The target is a DNA primase/nucleoside triphosphatase C-terminal domain-containing protein from Micrococcaceae.

Target sequence: MPTSHITQFLLEATIPDQTQEPLGSDCLYGLYTSWCILHRISPLEARHFRDALQHHGVEPGKNRRRIAGPAAADYIISSYPPFSSNTL

Starting minibinder sequence: SMVQFEKYKRRVEALMKKYEGNEEFRQMLQIIKELIELVLVSGLDDYALMKLRETLEQLVKNPELAPDIRKYFQELAEFVKKVREALAAAQ

The two are predicted to dock like this:
């Protein structure tokens, strides 16, 4: 089920939330790559990830979601440059 | 515990305003604020608590931290440790 990992990513790393600003494409991809690392999955290239999201009905900048779960924690930490290599 | 994490969030926001001219401190304080927010929205998820504590413990190794930031990070790390222990005991 090759596209099922996108569904699992959306379920585990995001929560629909109409009170939130939509997540941008860079945020979604960064969150996705953090989720992939946790699951030992090779991430799609950014353009292929974007196409896969569109096929799942998720358009960056339009869907109101918050980041969630273990991937969100890793994503937040990785956004701090001294931690972006292998400091954890 | 949720009320106490909201208080720590207010304290980190105050520190961020105090040190807004110091980019290194601002970035440290920003990720701690975001991890607190994640803990709050997740209902004290243990993975988020673990990562918050680990991050605080790494940040306090910086010898150039302002004393009030160092004290804040140390206090929060100890609080998170106690919360994790209490949650583990309830399992």
């Amino acid at each position: 089920m090759p596209t099922s990992h996108i569904t699992q990513f959306l379920l585990e790393a995001t929560i629909p939330d109409q009170t939130q600003e939509p997540l941008g494409s860079d945020c979604l991809y960064g969150l996705y790559t953090s989720w992939c690392i946790l699951h030992r999955i090779s991430p799609l290239e950014a353009r292929h990830f974007r196409d896969a999201l569109q096929h799942h009905g998720v358009e960056p900048g339009k869907n109101r979601r918050r980041i969630a779960g273990p991937a969100a924690a890793d994503y937040i930490i990785s956004s701090y440059p001294p931690f972006s290599s292998n400091t954890l | 515990s949720m009320v106490q994490f909201e208080k720590y969030k207010r304290r980190v926001e105050a520190l961020m305003k105090k040190y807004e001219g110091n980019e290194e401190f601002r970035q440290m304080l920003q990720i701690i604020k975001e991890l607190i927010e994640l803990v709050l929205v997740s209902g004290l998820d243990d993975y988020a608590l673990m990562k918050l504590r680990e991050t605080l413990e790494q940040l306090v190794k910086n010898p150039e931290l302002a004393p009030d930031i160092r004290k804040y990070f140390q206090e929060l790390a100890e609080f998170v440790k106690k919360v994790r222990e209490a949650l583990a005991a309830a399992q």

All structures and binding effects described here are inferred by computation, and none has been measured.

## Step 1: Gln27→Trp

Gln27→Trp, in binder helix 2, ranks better than the starting design. Glutamine touches only target Tyr80, whereas tryptophan also reaches Pro82 and Phe83, and its broad ring plausibly suits these cyclic side chains. Target Tyr80 also changes partners, losing binder Met28 and Leu59 while gaining Gln30 and a hydrogen bond from Glu34. This variant becomes the working design.

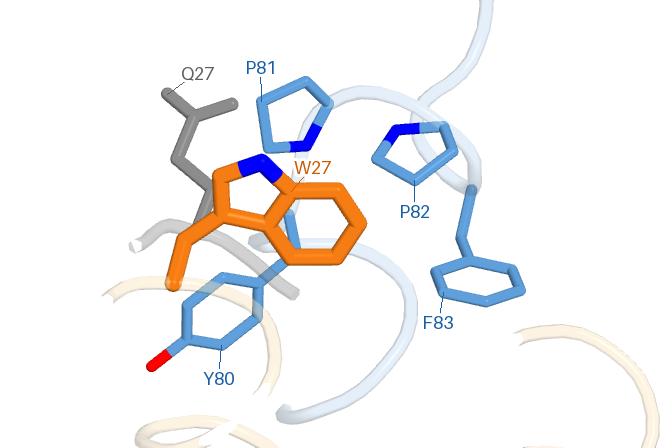
Gln27→Trp beside target Tyr80, Pro81, Pro82 and Phe83, with the old side chain gray, the new one orange and target residues blue. The close-ups each come from a single predicted structure, whose polar contacts are dashed; some don't hold up in repeat predictions, and the text doesn't count them.

## Step 2: Ile31→Leu + Glu34→Phe + Tyr47→His

Ile31→Leu + Glu34→Phe + Tyr47→His comes out far behind in the prediction and is dropped. In the working design, binder Ile31 lies against target Ile77, Tyr80 and Phe83, while binder Glu34 and Tyr47 form hydrogen bonds to target Tyr80 and Asp74, respectively. The variant cannot be placed reliably on the target, so its contacts are unknown, and no single change can be blamed.

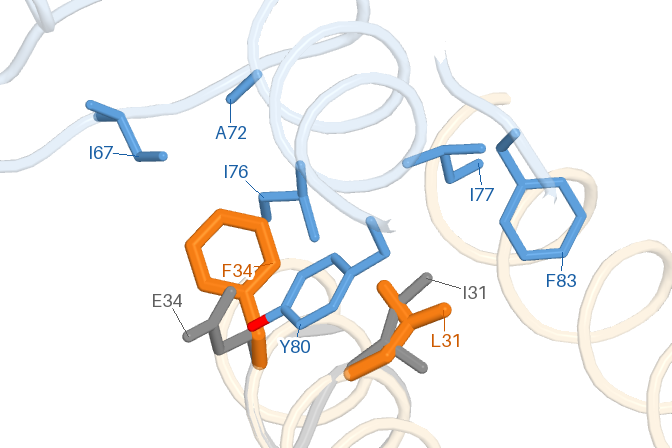
Ile31→Leu + Glu34→Phe laid onto the working design's pose, near target Ile76, Ile77, Tyr80 and Phe83.

## Step 3: Ile31→Trp

Ile31→Trp gives a much poorer predicted binder. The new ring keeps target Ile77 and Tyr80 but trades Phe83 for Pro82. On binder helix 3, Thr55 and Gln58 lose target Phe83, and binder Lys51 loses its salt bridge to target Asp74. Tryptophan may be too bulky here to let the neighboring helix settle. Isoleucine stays.

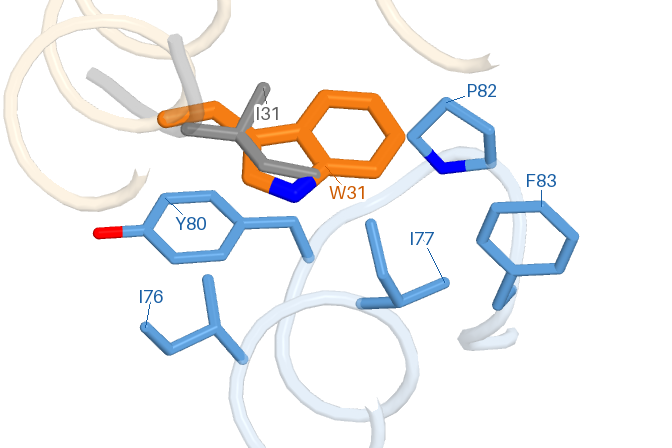
Ile31→Trp with target Ile76, Ile77, Tyr80, Pro82 and Phe83.

## Step 4: Tyr47→Met

Tyr47→Met, in binder helix 3, is predicted to be very harmful and is not kept. Tyrosine rests on target Pro70, Ala73 and Asp74 and forms a hydrogen bond to the aspartate. With methionine, no dependable bound arrangement emerges. A flexible chain with neither ring nor hydroxyl probably cannot reproduce this mix of flat packing and polar bonding.

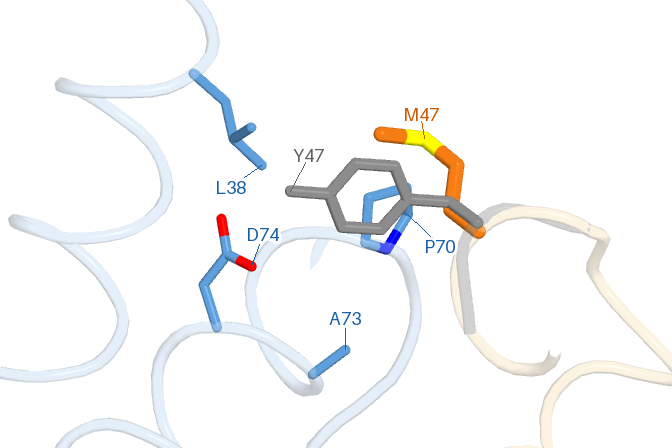
Tyr47→Met overlaid on the working design's pose, with target Leu38, Pro70, Ala73 and Asp74.

## Step 5: Gln30→Met

With Gln30→Met in helix 2, the binder ranks far worse, so glutamine remains. Glutamine lies against target Tyr80, which methionine only grazes. Binder Ile31 also loses target Ile77, and binder Ser42 loses its hydrogen bond to the backbone of target Gly69. These losses suggest a shift along the helix, although the contacts do not explain why methionine would cause one.

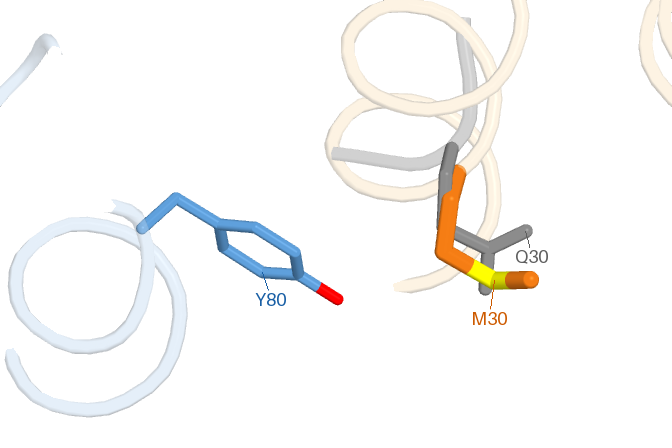
Gln30→Met next to target Tyr80.

## Step 6: Trp27→Tyr + Glu34→Leu + Thr55→Val

Trp27→Tyr + Glu34→Leu + Thr55→Val falls far behind the working design in the prediction and is set aside. The original residues all touch target Tyr80, Phe83 or both, whereas the variant has no trustworthy placement. Tyrosine offers a smaller ring system, leucine cannot make glutamate's hydrogen bond, and valine removes a hydroxyl, but their effects cannot be separated.

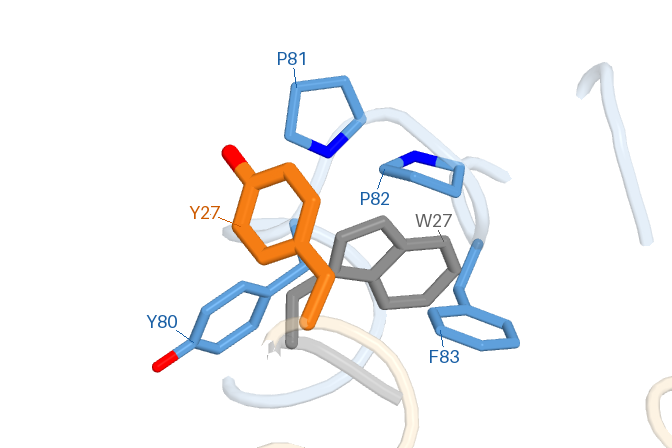
Trp27→Tyr with target Tyr80, Pro81, Pro82 and Phe83.

## Step 7: Trp27→Ile + Glu34→Thr + Lys51→Tyr

Trp27→Ile + Glu34→Thr + Lys51→Tyr ranks far worse, leaving the working design unchanged. Binder Lys51 ordinarily lies across target Ala73 and Ile77 and pairs its positive charge with Asp74. Tyrosine removes that charge, while the other changes shorten two side chains that reach target Tyr80. Any of these could matter, and the modelled complex is too uncertain to supply new contacts.

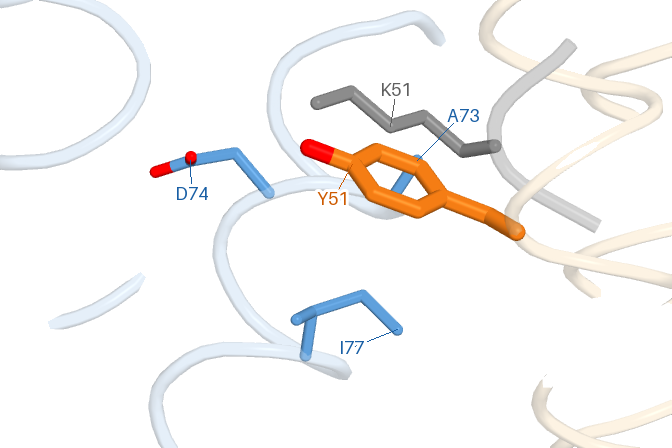
Lys51→Tyr with target Ala73, Asp74 and Ile77.

## Step 8: Ser42→Thr + Asp45→Tyr + Tyr47→Val

Ser42→Thr + Asp45→Tyr + Tyr47→Val makes a far poorer predicted binder and is discarded. Beforehand, binder Ser42 bonds to the backbone of target Gly69, and Asp45, in the binder loop that follows, brushes target Pro70. Afterward, the binder's position is unresolved. Losing binder Tyr47 and its bond to target Asp74 could be enough, given step 4, but the other changes may contribute.

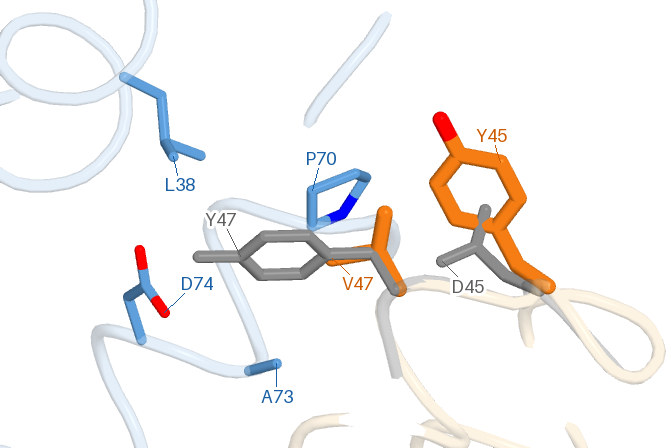
Asp45→Tyr + Tyr47→Val laid onto the working design's pose, near target Leu38, Pro70, Ala73 and Asp74.

## Step 9: Gln30→Glu

Gln30→Glu is predicted to be harmless, ranking about level with the working design. Glutamate has nearly the shape of glutamine and touches target Tyr80 as before, so the added negative charge appears to be tolerated. Without a clear gain, the change is not carried forward.

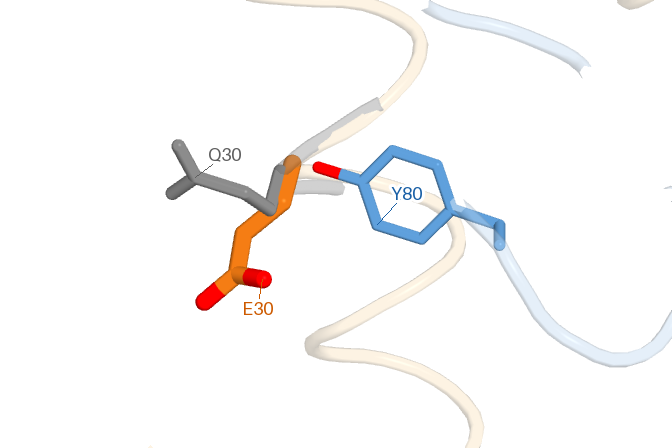
Gln30→Glu beside target Tyr80.

## Step 10: Leu38→Asp

Leu38→Asp, in binder helix 2, ranks far worse and is rejected. Leucine covers a nonpolar patch formed by target Ala68, Ala72, Ala73 and Ile76, and the aspartate variant finds no convincing fit. Burying a carboxylate there would strip away its water without supplying a polar side chain as partner, a likely reason for the result.

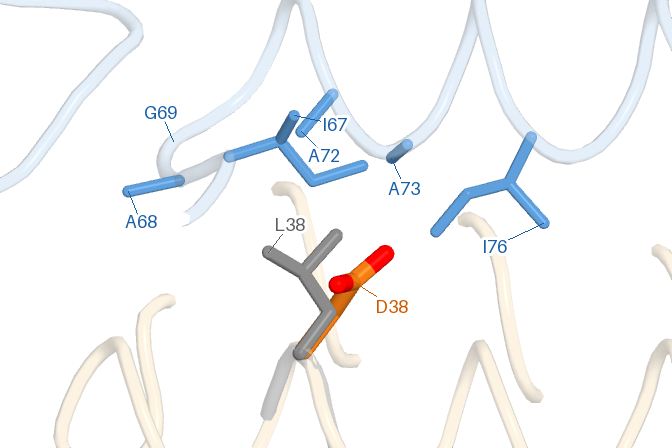
Binder Leu38→Asp overlaid on the working design's pose, near target Ala68, Ala72, Ala73 and Ile76.

## Step 11: Ala48→Ser

Ala48→Ser, in binder helix 3, comes out neither ahead nor behind in the prediction. Alanine only skims target Ala73, and serine makes similarly faint contact with target Gly69, Pro70 and Ala73. Either small side chain seems to contribute little here. The working design keeps alanine.

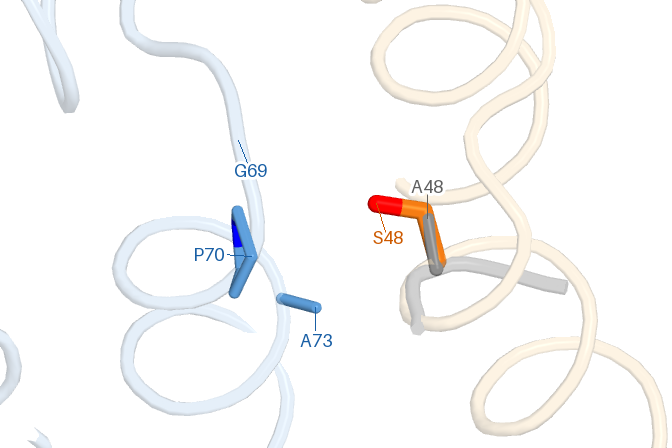
Ala48→Ser with target Gly69, Pro70 and Ala73.

## Step 12: Glu34→Asn

Glu34→Asn, in binder helix 2, is predicted to be strongly harmful and is not adopted. The shorter, neutral asparagine still touches target Ile76 but loses both packing and hydrogen bonding with Tyr80. Nearby contacts rearrange, with binder Met28 replacing Gln30 against that tyrosine. Glutamate's reach or charge may help seat this helix, although the result does not show that the hydrogen bond itself is essential.

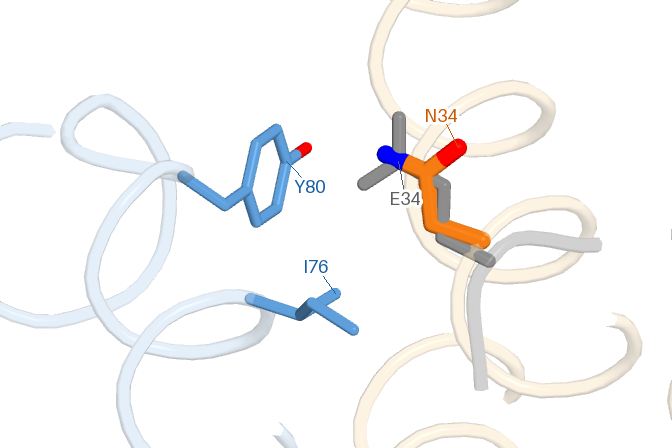
Glu34→Asn with target Ile76 and Tyr80.

## Step 13: Ile31→Met

Ile31→Met yields a better predicted binder. Isoleucine touches target Ile77, Tyr80 and Phe83, while methionine here holds only Tyr80, and binder Trp27 moves from target Pro82 to Pro81. The contacts alone do not explain the gain. Perhaps an unbranched, flexible chain fits more easily than isoleucine or the bulky tryptophan of step 3. The working design now carries Trp27 and Met31.

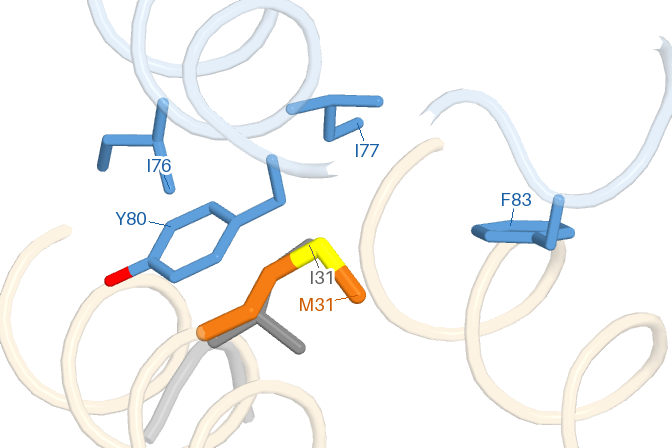
Ile31→Met with target Ile76, Ile77, Tyr80 and Phe83.

## Step 14: Leu38→Val + Val41→Leu + Tyr47→Phe

Leu38→Val + Val41→Leu + Tyr47→Phe ranks worse and is not kept. Binder Val38 retains target Ala72 and Ile76 but gives up Ala68 and Ala73. Binder Leu41 adds target Ile15 and Ala68 to the existing contact with Arg66.

Binder Phe47 keeps the target's Leu38 and Pro70 but loses Ala73 and Asp74, having no hydroxyl for the hydrogen bond. The salt bridge from binder Lys51 also disappears. Leaving target Asp74 without these partners is a plausible cost, though the step does not isolate it.

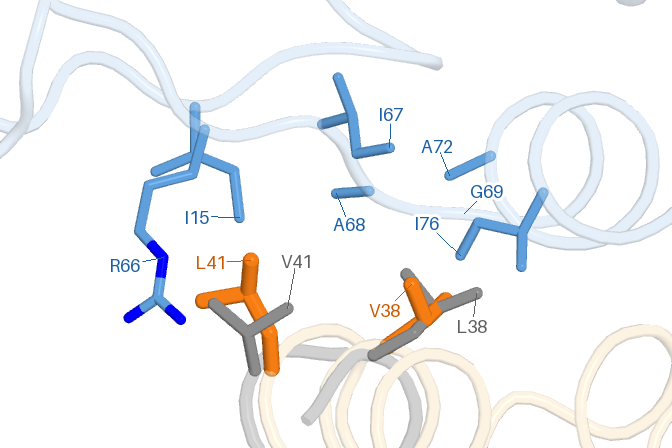
Binder Leu38→Val + Val41→Leu near target Ile15, Arg66, Ala68, Ala72 and Ile76.

## Step 15: Gln58→Trp

Gln58→Trp, in binder helix 3, ranks about the same as the working design. Tryptophan keeps glutamine's contact with target Phe83 and adds packing and a backbone hydrogen bond with Asn86. Binder Glu24 also gains contact with target Phe83 and hydrogen bonds to Ser84. A more extensive interface thus need not improve predicted binding, and glutamine stays.

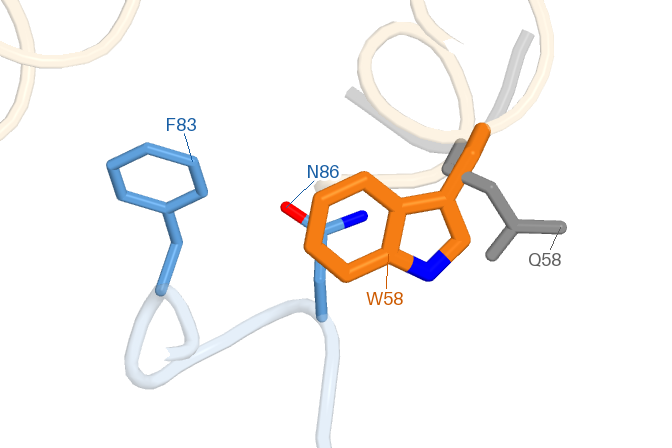
Gln58→Trp with target Phe83 and Asn86.

## Step 16: Trp27→Gln + Gln30→Phe + Leu38→Val

Trp27→Gln + Gln30→Phe + Leu38→Val comes out ahead in the prediction. Binder Gln27 keeps target Tyr80 but loses Pro81 and Phe83. Binder Phe30 leaves target Tyr80 without finding a lasting partner, and binder Val38 again holds only target Ala72 and Ile76. Elsewhere, binder Met28, Met31 and Val41 gain target Tyr80, Ile77 and Ala68, respectively. Binder Glu34 loses target Tyr80, hydrogen bond included, and binder Tyr47 loses target Ala73.

Helix 2 may be settling differently as a whole, but the contacts offer no clear explanation, and no one change earns the credit. All three enter the working design, alongside Met31.

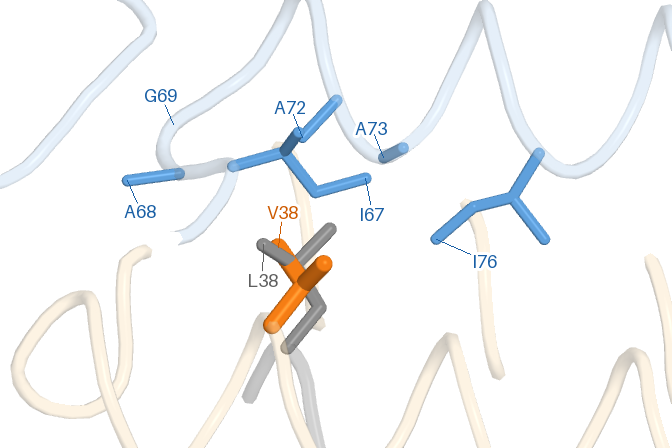
Binder Leu38→Val near target Ala68, Ala72, Ala73 and Ile76.

## Step 17: Leu35→Pro

Leu35→Pro produces a much poorer predicted binder and is dropped. Leucine extends from binder helix 2 onto target Ala73, Ile76 and Ile77, while the proline variant has no reliable bound position. Proline lacks the backbone amide hydrogen that a helix uses for bonding, so it probably distorts the helix as well as removing nonpolar packing.

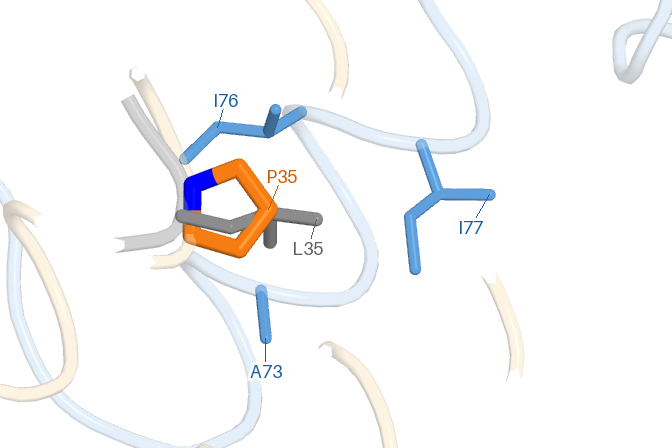
Leu35→Pro laid onto the working design's pose, with target Ala73, Ile76 and Ile77.

## Step 18: Lys7→Glu + Val38→Leu + Ala48→Ile

Together, Lys7→Glu + Val38→Leu + Ala48→Ile are predicted to be harmless but of no clear help, so they are not kept. Position 7, in binder helix 1, has no persistent target contact with either residue. Binder Leu38 regains target Ala68 and Ala73. Binder Ile48 rests on target Gly69 and Pro70, while binder Asp45 loses that proline. These effects may offset one another, or each may be small.

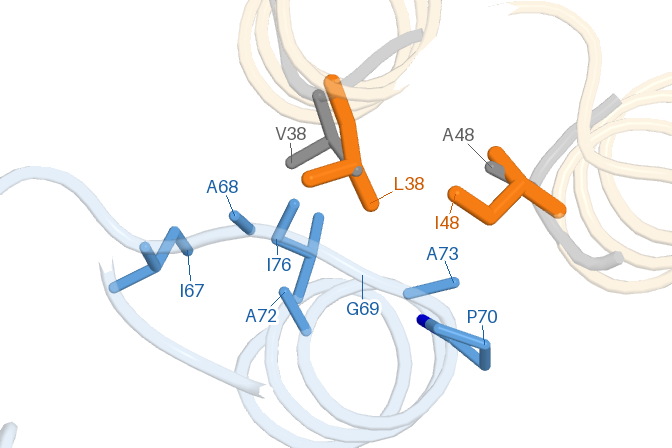
Binder Val38→Leu + Ala48→Ile near target Ala68, Gly69, Pro70, Ala72, Ala73 and Ile76.

## Step 19: Gln27→Met + Glu34→Met + Thr55→Trp

Gln27→Met + Glu34→Met + Thr55→Trp ranks far worse and is set aside. Binder Met27 and Met34 preserve the contacts with target Tyr80 and Ile76, respectively. In binder helix 3, Trp55 presses against target Ile77 and Phe83, which threonine only brushes, but binder Met28 and Leu59 both lose target Tyr80. Crowding by tryptophan and the loss of glutamate's charge are both possible causes.

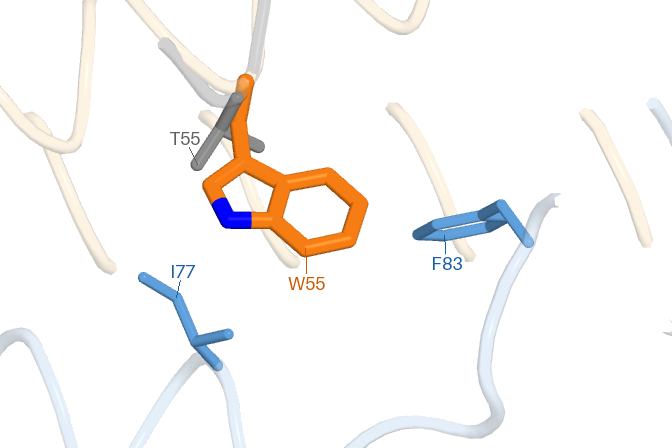
Thr55→Trp with target Ile77 and Phe83.

## The final design and the target's preferences

The best design overall is the one from step 16, which ranks far better than the start. It carries Gln30→Phe + Ile31→Met + Leu38→Val, with position 27 back at its original glutamine.

Final sequence: SMVQFEKYKRRVEALMKKYEGNEEFRQMLFMIKELIEVVLVSGLDDYALMKLRETLEQLVKNPELAPDIRKYFQELAEFVKKVREALAAAQ

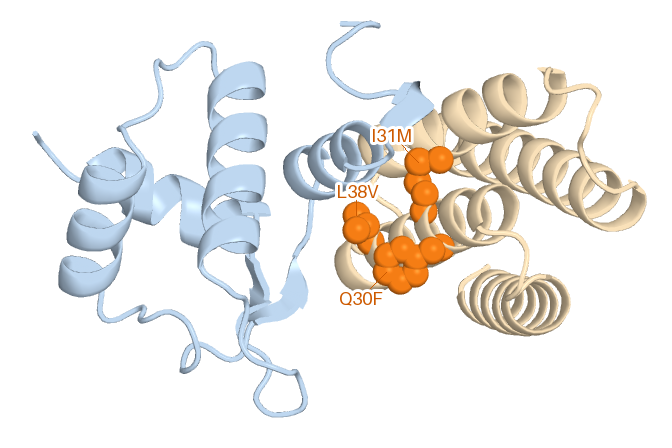
The whole final complex, with the target pale blue, the binder pale orange and the side chains that differ from the start as orange spheres.

The predictions favor a largely nonpolar face on binder helices 2 and 3, covering target Ala72, Ala73, Ile76, Ile77, Tyr80 and Phe83. Binder position 31 does best with methionine, which in the final model reaches target Ile76, Ile77, Tyr80 and Phe83. Leucine suits binder position 35, and either valine or leucine can serve at 38. Binder Gln27, Met28, Gln58 and Leu59 complete the packing around the target's two aromatic rings.

The favored designs also keep specific polar contacts: binder Tyr47 and Lys51 both engage target Asp74, and binder Ser42 bonds to the backbone of target Gly69. Glutamate is preferred at binder position 34, where every variant replacing it ranks far worse, although only asparagine is tested alone. Binder positions 27 and 30 follow no simple rule, since Trp27 helps the starting design but is absent from the best, and Phe30 appears only in combination.

The predictions argue against a negative charge at binder position 38, proline at 35, tryptophan at 31, methionine at 30 and the loss of tyrosine at 47. Overall, they favor moderately sized nonpolar side chains at the center of the interface, with the polar partners of target Asp74 left intact.